# Side-chain requirements of an antibody Fv against a NifU family protein

The surface that this antibody Fv covers on its target, a NifU family protein from Nannocystaceae, is largely helical. It comprises a nonpolar patch, bordered by acidic residues and by a stretch rich in lysine and arginine.

Target sequence: MLDGEALIERVREVLAECRPMIQQDGGDLHLLDIKDDIVHVALSGNCIGCPSSQATLKQGIEKRLRLRIPQIKGVASPQLQ

Starting Fv: VH: EVQLLESGGGLEQPGGSLRLSCVVSGFTVSSYAMNWVRQAPGKGLEWVAIIWTDASDKYHADSVKGRFTISRDDSKNTLFLQMNNLRAEDTAVYYCTTYLVDDDGDISNFWGQGTLVTVSS VL: DIVMTQSPLSLPVSPGEPASISCRSTQSSQNSVSLFVDWYLQKPGQSPQLLIYLNSNRFSGVPDRFSGSGSGTYFTLKISRVEAEDFGVYYCVQTLTVPDTFGQGTKLEIK

Every structure and binding outcome described here is predicted by computation, and none is measured. Numbering is sequential along each chain, and binder residues are labelled VH or VL. Each candidate is made from, and compared with, the best design so far, called the template.

## VL Phe36→Ile

The predicted effect of VL Phe36→Ile on binding is severely detrimental. In the template, this CDR-L1 ring lies against target Met21, Leu57, Gly60, Ile61 and Arg64. With isoleucine, no reliable binding arrangement emerges, suggesting that a smaller, branched hydrophobe cannot fill the site.

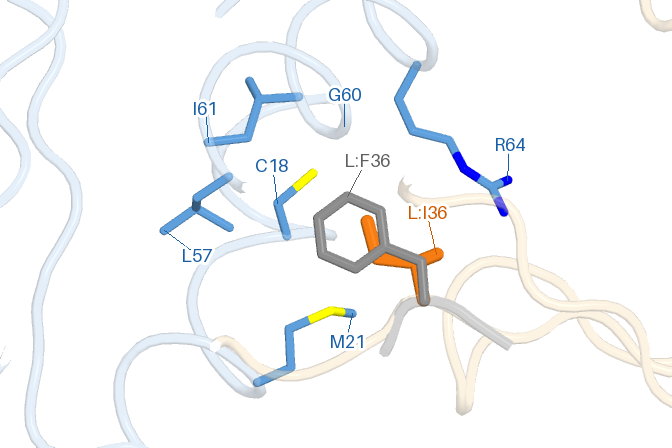
VL Phe36→Ile, overlaid on the template's pose, with the old side chain gray, the new one orange, and target residues including Met21, Leu57 and Ile61 blue. Only one of the repeated predictions is pictured each time, with dashes for its possible hydrogen bonds; the description keeps to bonds found in a majority of the models.

## VH Asp57→Asn

With VH Asp57→Asn, the modelled association deteriorates sharply. The CDR-H2 aspartate forms a salt bridge with target Arg66, whereas the candidate cannot be placed with confidence. Because asparagine is similar in size, the missing charge is the likely cause.

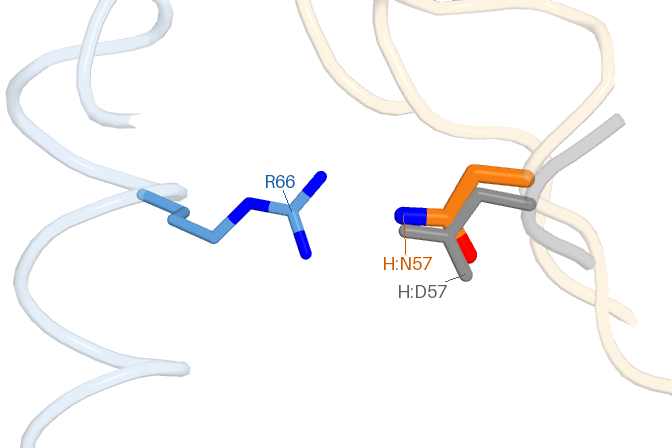
VH Asp57→Asn beside target Arg66.

## VH Val101→Ser

The predicted affinity conferred by VH Val101→Ser exceeds that of the template. In CDR-H3, valine rests against target Arg68, while serine hydrogen-bonds to it. A small hydroxyl group plausibly suits this charged neighbour better, and the candidate becomes the template.

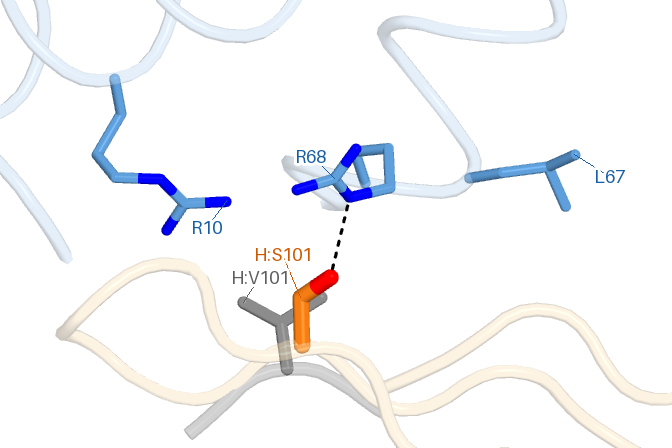
VH Val101→Ser with target Arg10, Leu67 and Arg68.

## VL Phe36→Asn

For VL Phe36→Asn, the prediction is that binding falls steeply. The ring covers target Met21, Leu57, Gly60 and Ile61, and its replacement leaves no dependable pose. Since polar asparagine and nonpolar isoleucine both fare badly, the site probably depends on the size and flat shape of phenylalanine.

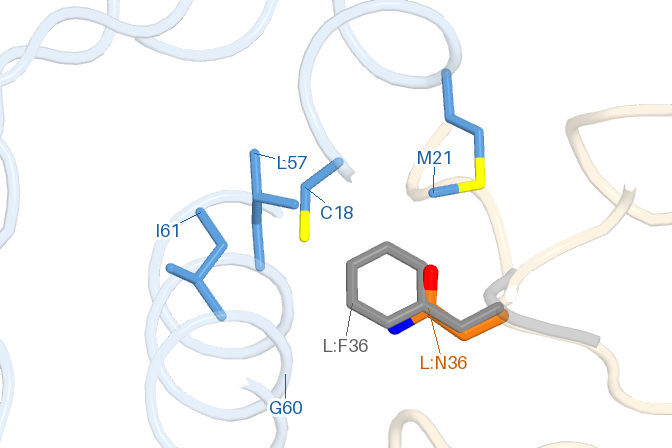
VL Phe36→Asn, overlaid on the template's pose, with target Cys18, Met21, Leu57, Gly60 and Ile61.

## VL Tyr53→Phe

The computed effect of VL Tyr53→Phe is essentially neutral. This framework residue leans on target Glu17 with or without its hydroxyl, so the ring appears sufficient. The template keeps tyrosine.

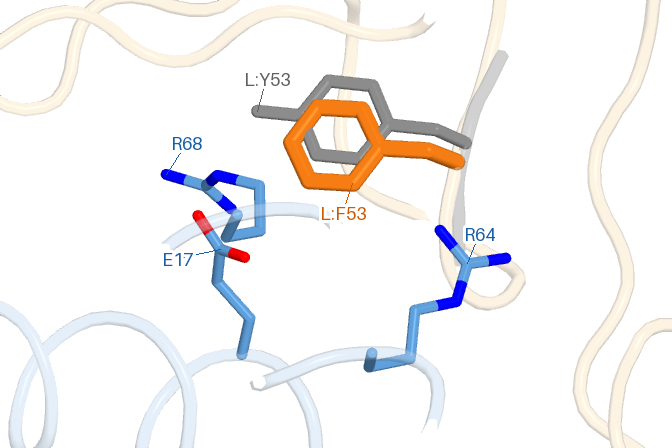
VL Tyr53→Phe with target Glu17, Arg64 and Arg68.

## VH Tyr32→Ser

With VH Tyr32→Ser, the modelled association seems to hold. The CDR-H1 tyrosine lies against target Pro70, which serine only grazes. Elsewhere, VL Ser34 gains a hydrogen bond to target Asp25, while those from VH Ser101 to target Arg68 and VL Asn31 to target Ser52 disappear. The ring looks dispensable, but the substitution is not retained.

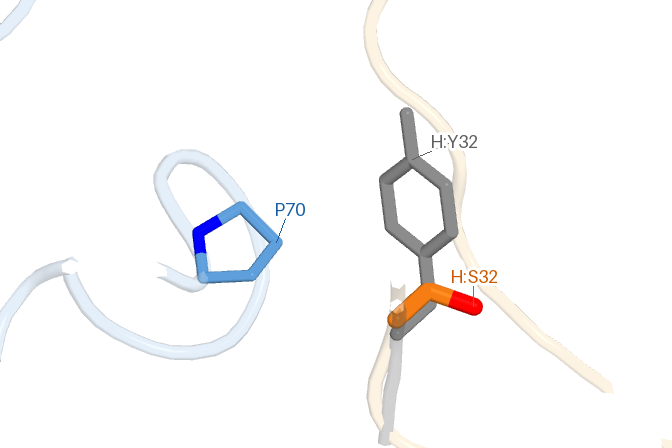
VH Tyr32→Ser beside target Pro70.

## VL Val98→Glu

The affinity expected from VL Val98→Glu surpasses that of the template. The CDR-L3 valine sits against target Lys63, which glutamate scarcely reaches in this model, and VL Ser34 gains a hydrogen bond to target Asp25. The local contacts do not explain the gain, although attraction between a carboxylate and the nearby lysine may contribute. The substitution is carried forward.

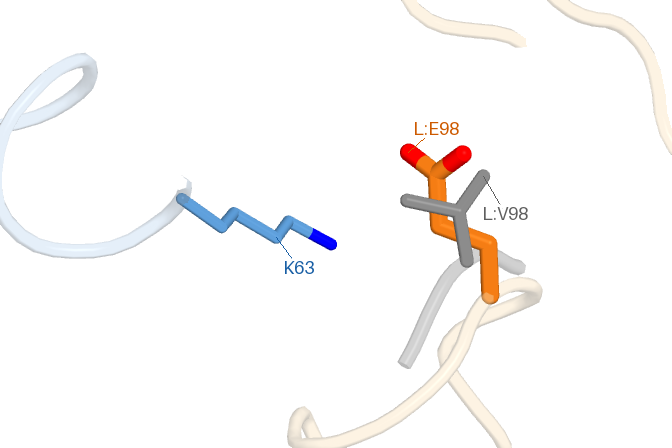
VL Val98→Glu beside target Lys63.

## VL Asp100→Ser

The call for VL Asp100→Ser is that predicted binding is down. A salt bridge from CDR-L3 to target Lys63 becomes a hydrogen bond. A neutral hydroxyl can engage the lysine, but apparently does not make up for the lost charge pairing.

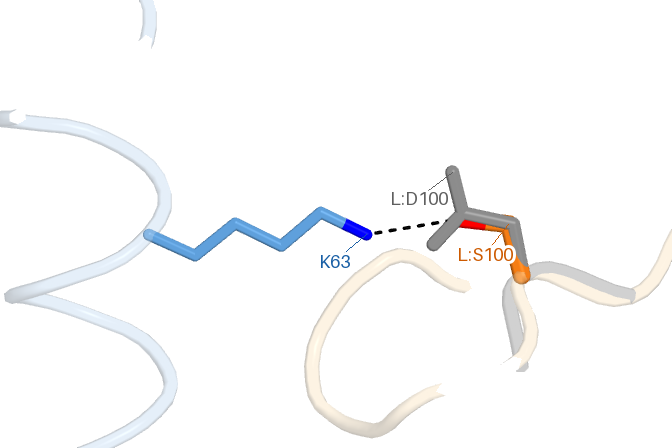
VL Asp100→Ser beside target Lys63.

## VH Gly105→Asp

VH Gly105→Asp has little effect on computed binding. The CDR-H3 glycine makes a backbone hydrogen bond to target Arg68, whereas aspartate finds no lasting partner. At target Arg10, a salt bridge from VH Asp102 replaces the backbone hydrogen bond from VH Asp103, and VL Asn31 gains contact with target Ser53. These changes may offset one another, and glycine stays.

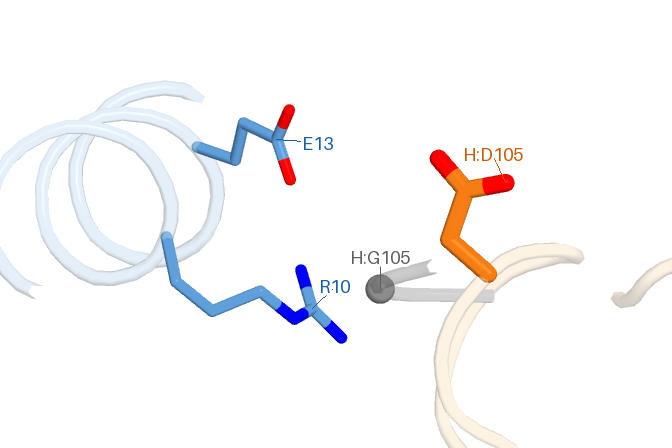
VH Gly105→Asp with target Arg10 and Glu13.

## VL Leu54→Ile

With VL Leu54→Ile, the predicted association stays about level. The CDR-L2 leucine contacts target Glu17, Met21 and Arg64, and isoleucine exchanges Met21 for Cys18. Nearby, VL Asn57 settles against target Glu17 and hydrogen-bonds to its backbone. Either aliphatic shape seems acceptable, and the template is unchanged.

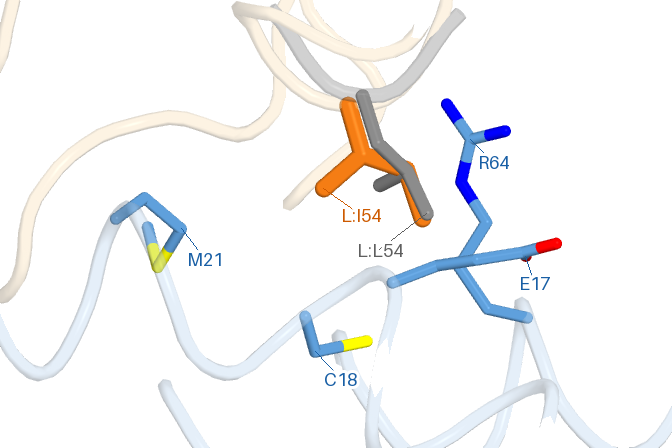
VL Leu54→Ile with target Glu17, Cys18, Met21 and Arg64.

## VL Leu54→Arg

The modelled affinity with VL Leu54→Arg trails far behind that of the template. Arginine forms a salt bridge with target Glu17, but gives up contact with Met21 and Arg64 and brings positive charge close to Arg68. VL Phe36 also loses target Leu57, Gly60 and Ile61 while gaining Cys18. Repulsion and disturbed aromatic packing probably outweigh the salt bridge and new contacts with target Thr56 and Lys63.

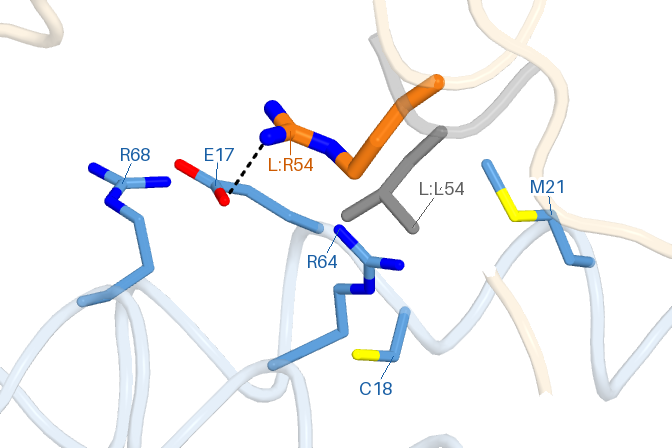
VL Leu54→Arg with target Glu17, Cys18, Met21, Arg64 and Arg68.

## VL Val33→Lys

For VL Val33→Lys, binding is predicted to decline. Both CDR-L1 side chains touch target Ser53 and Leu57, but the adjacent VL Ser34 loses a hydrogen bond to target Asp25. The long, charged lysine may unsettle the loop where compact valine does not.

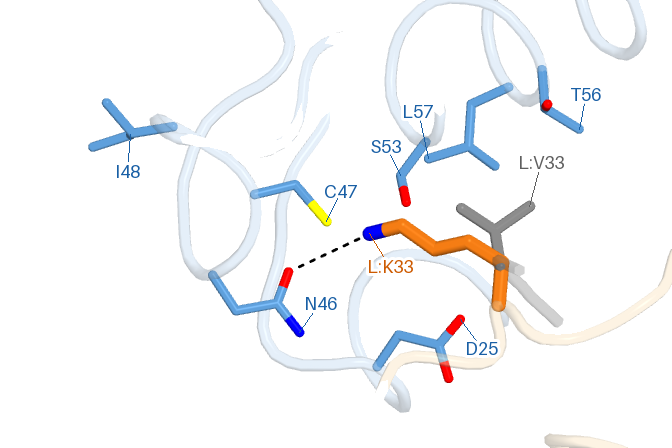
VL Val33→Lys with target residues including Asp25, Ser53 and Leu57.

## VL Leu96→Phe

The expected effect of VL Leu96→Phe on binding is detrimental. The CDR-L3 leucine meets target Thr56 and Leu57, and phenylalanine additionally reaches Gly60. Despite other new contacts, VL Phe36 loses target Leu57 and Ile61, and VL Asp38 loses its salt bridge with target Arg64. The added bulk seems to gain surface at its neighbours' expense.

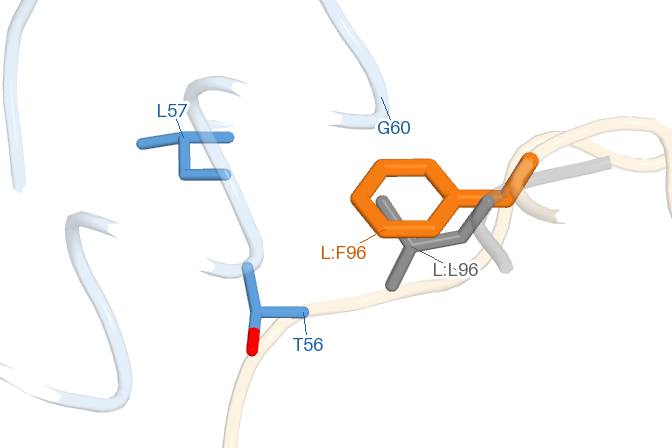
VL Leu96→Phe with target Thr56, Leu57 and Gly60.

## VH Asp103→Glu

With VH Asp103→Glu, the computed association seems to hold. Both CDR-H3 residues hydrogen-bond to target Arg10 through the backbone, which presumably makes the extra side-chain length unimportant. Aspartate is retained.

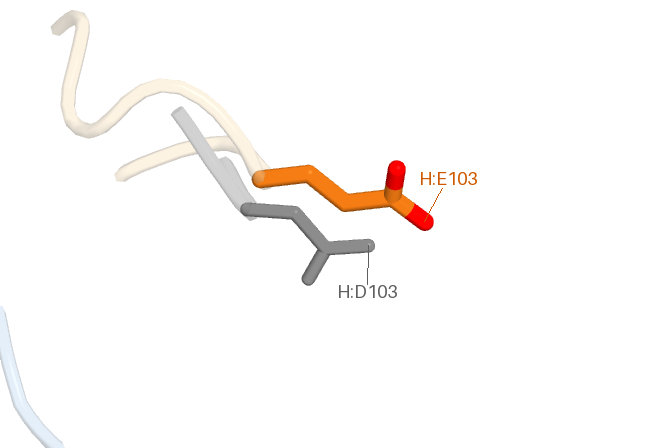
VH Asp103→Glu, with no target residue near enough to be drawn.

## VL Ser34→Thr

The predicted affinity conferred by VL Ser34→Thr exceeds that of the template. In CDR-L1, threonine preserves the backbone and side-chain hydrogen bonds to target Asp25 and adds contact with Met21, while VL Phe36 gains target Cys18. The extra methyl group likely extends the nonpolar packing without sacrificing the hydroxyl. This candidate becomes the template.

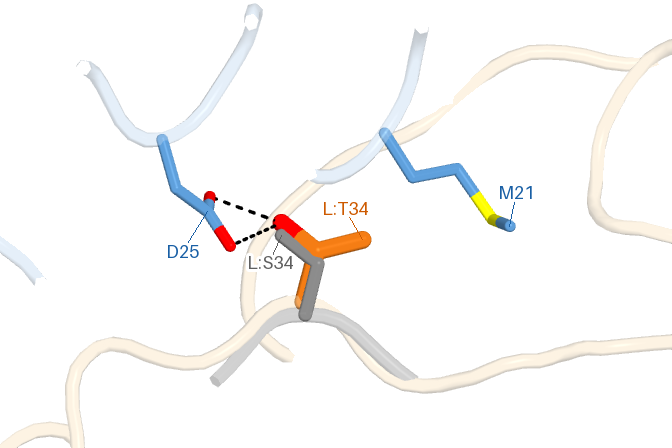
VL Ser34→Thr with target Met21 and Asp25.

## VL Thr34→Asp

The call for VL Thr34→Asp is that modelled binding is down. Aspartate hydrogen-bonds to target Asn46, but loses the Met21 contact and the hydrogen bonds to Asp25, whose negative charge now lies close to its own. VL Phe36 also loses target Cys18. Repulsion and reduced packing probably both contribute, and threonine stays.

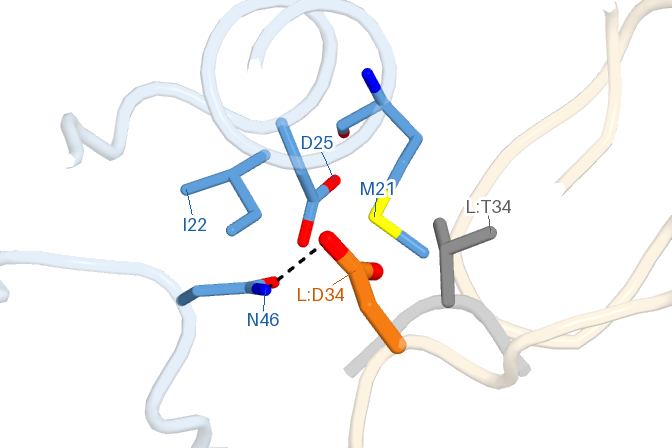
VL Thr34→Asp with target Met21, Ile22, Asp25 and Asn46.

## VL Phe59→Leu

The predicted effect of VL Phe59→Leu is roughly neutral. Neither CDR-L2 side chain touches the target consistently, which may explain the tolerance. Elsewhere, VH Ser101 trades its side-chain contacts with target Arg68 for a hydrogen bond to that residue's backbone, and VH Tyr99 loses its hydrogen bond to target Arg64. The substitution is not adopted.

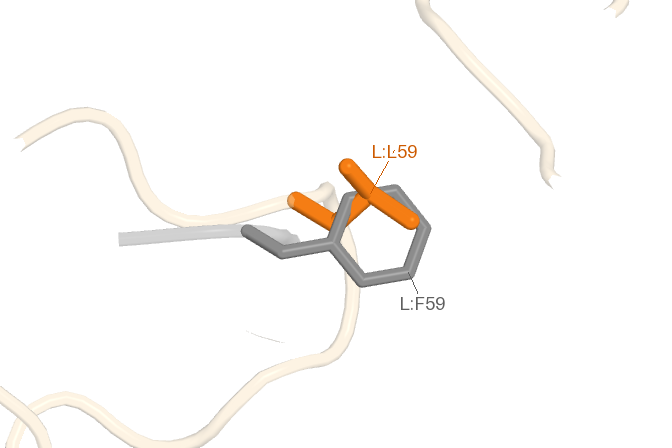
VL Phe59→Leu, with no target residue near enough to be drawn.

## VH Val101→Ser, VL Val98→Glu and VL Ser34→Thr together

The best design carries these three substitutions and is predicted to bind far better than the starting Fv. In its confidently modelled interface, VL Glu98 forms a salt bridge with target Lys63, a pairing not evident when the glutamate first appears.

Final Fv: VH: EVQLLESGGGLEQPGGSLRLSCVVSGFTVSSYAMNWVRQAPGKGLEWVAIIWTDASDKYHADSVKGRFTISRDDSKNTLFLQMNNLRAEDTAVYYCTTYLSDDDGDISNFWGQGTLVTVSS VL: DIVMTQSPLSLPVSPGEPASISCRSTQSSQNSVTLFVDWYLQKPGQSPQLLIYLNSNRFSGVPDRFSGSGSGTYFTLKISRVEAEDFGVYYCVQTLTEPDTFGQGTKLEIK

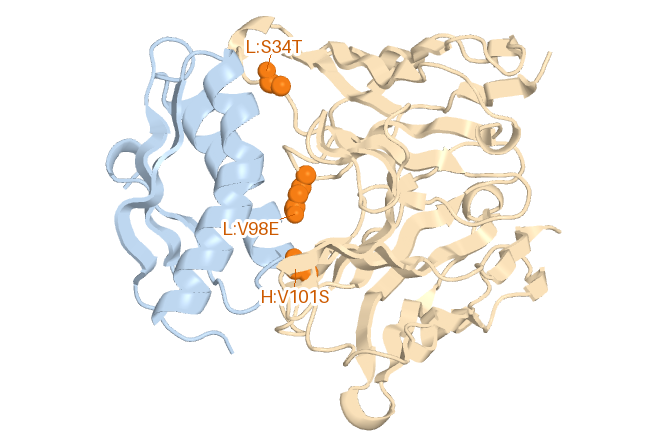
The final complex, with the target pale blue, the Fv pale orange and the side chains that differ from the start as orange spheres.

## What the target wants from a binder

The predictions favor phenylalanine at VL 36, seated on the patch around target Met21, Leu57 and Ile61. Around it they prefer moderately sized aliphatic residues: valine at VL 33, leucine or isoleucine at VL 54, and leucine at VL 96. Where this patch meets target Asp25, threonine at VL 34 supplies both a methyl group and a hydroxyl.

Along the basic stretch, they favor aspartate at VH 57 for target Arg66, acidic residues at VL 98 and VL 100 for target Lys63, and serine over valine at VH 101 for target Arg68. VH 32, 103 and 105 and VL 53 and 59 tolerate the replacements tried, without clear benefit.

The models argue against removing the central ring, neutralizing the acids that pair with target Arg66 and Lys63, and placing like charges beside target Asp25 or Arg68. They also disfavor bulkier side chains around the ring, where an added contact can coincide with lost packing nearby and weaker predicted binding.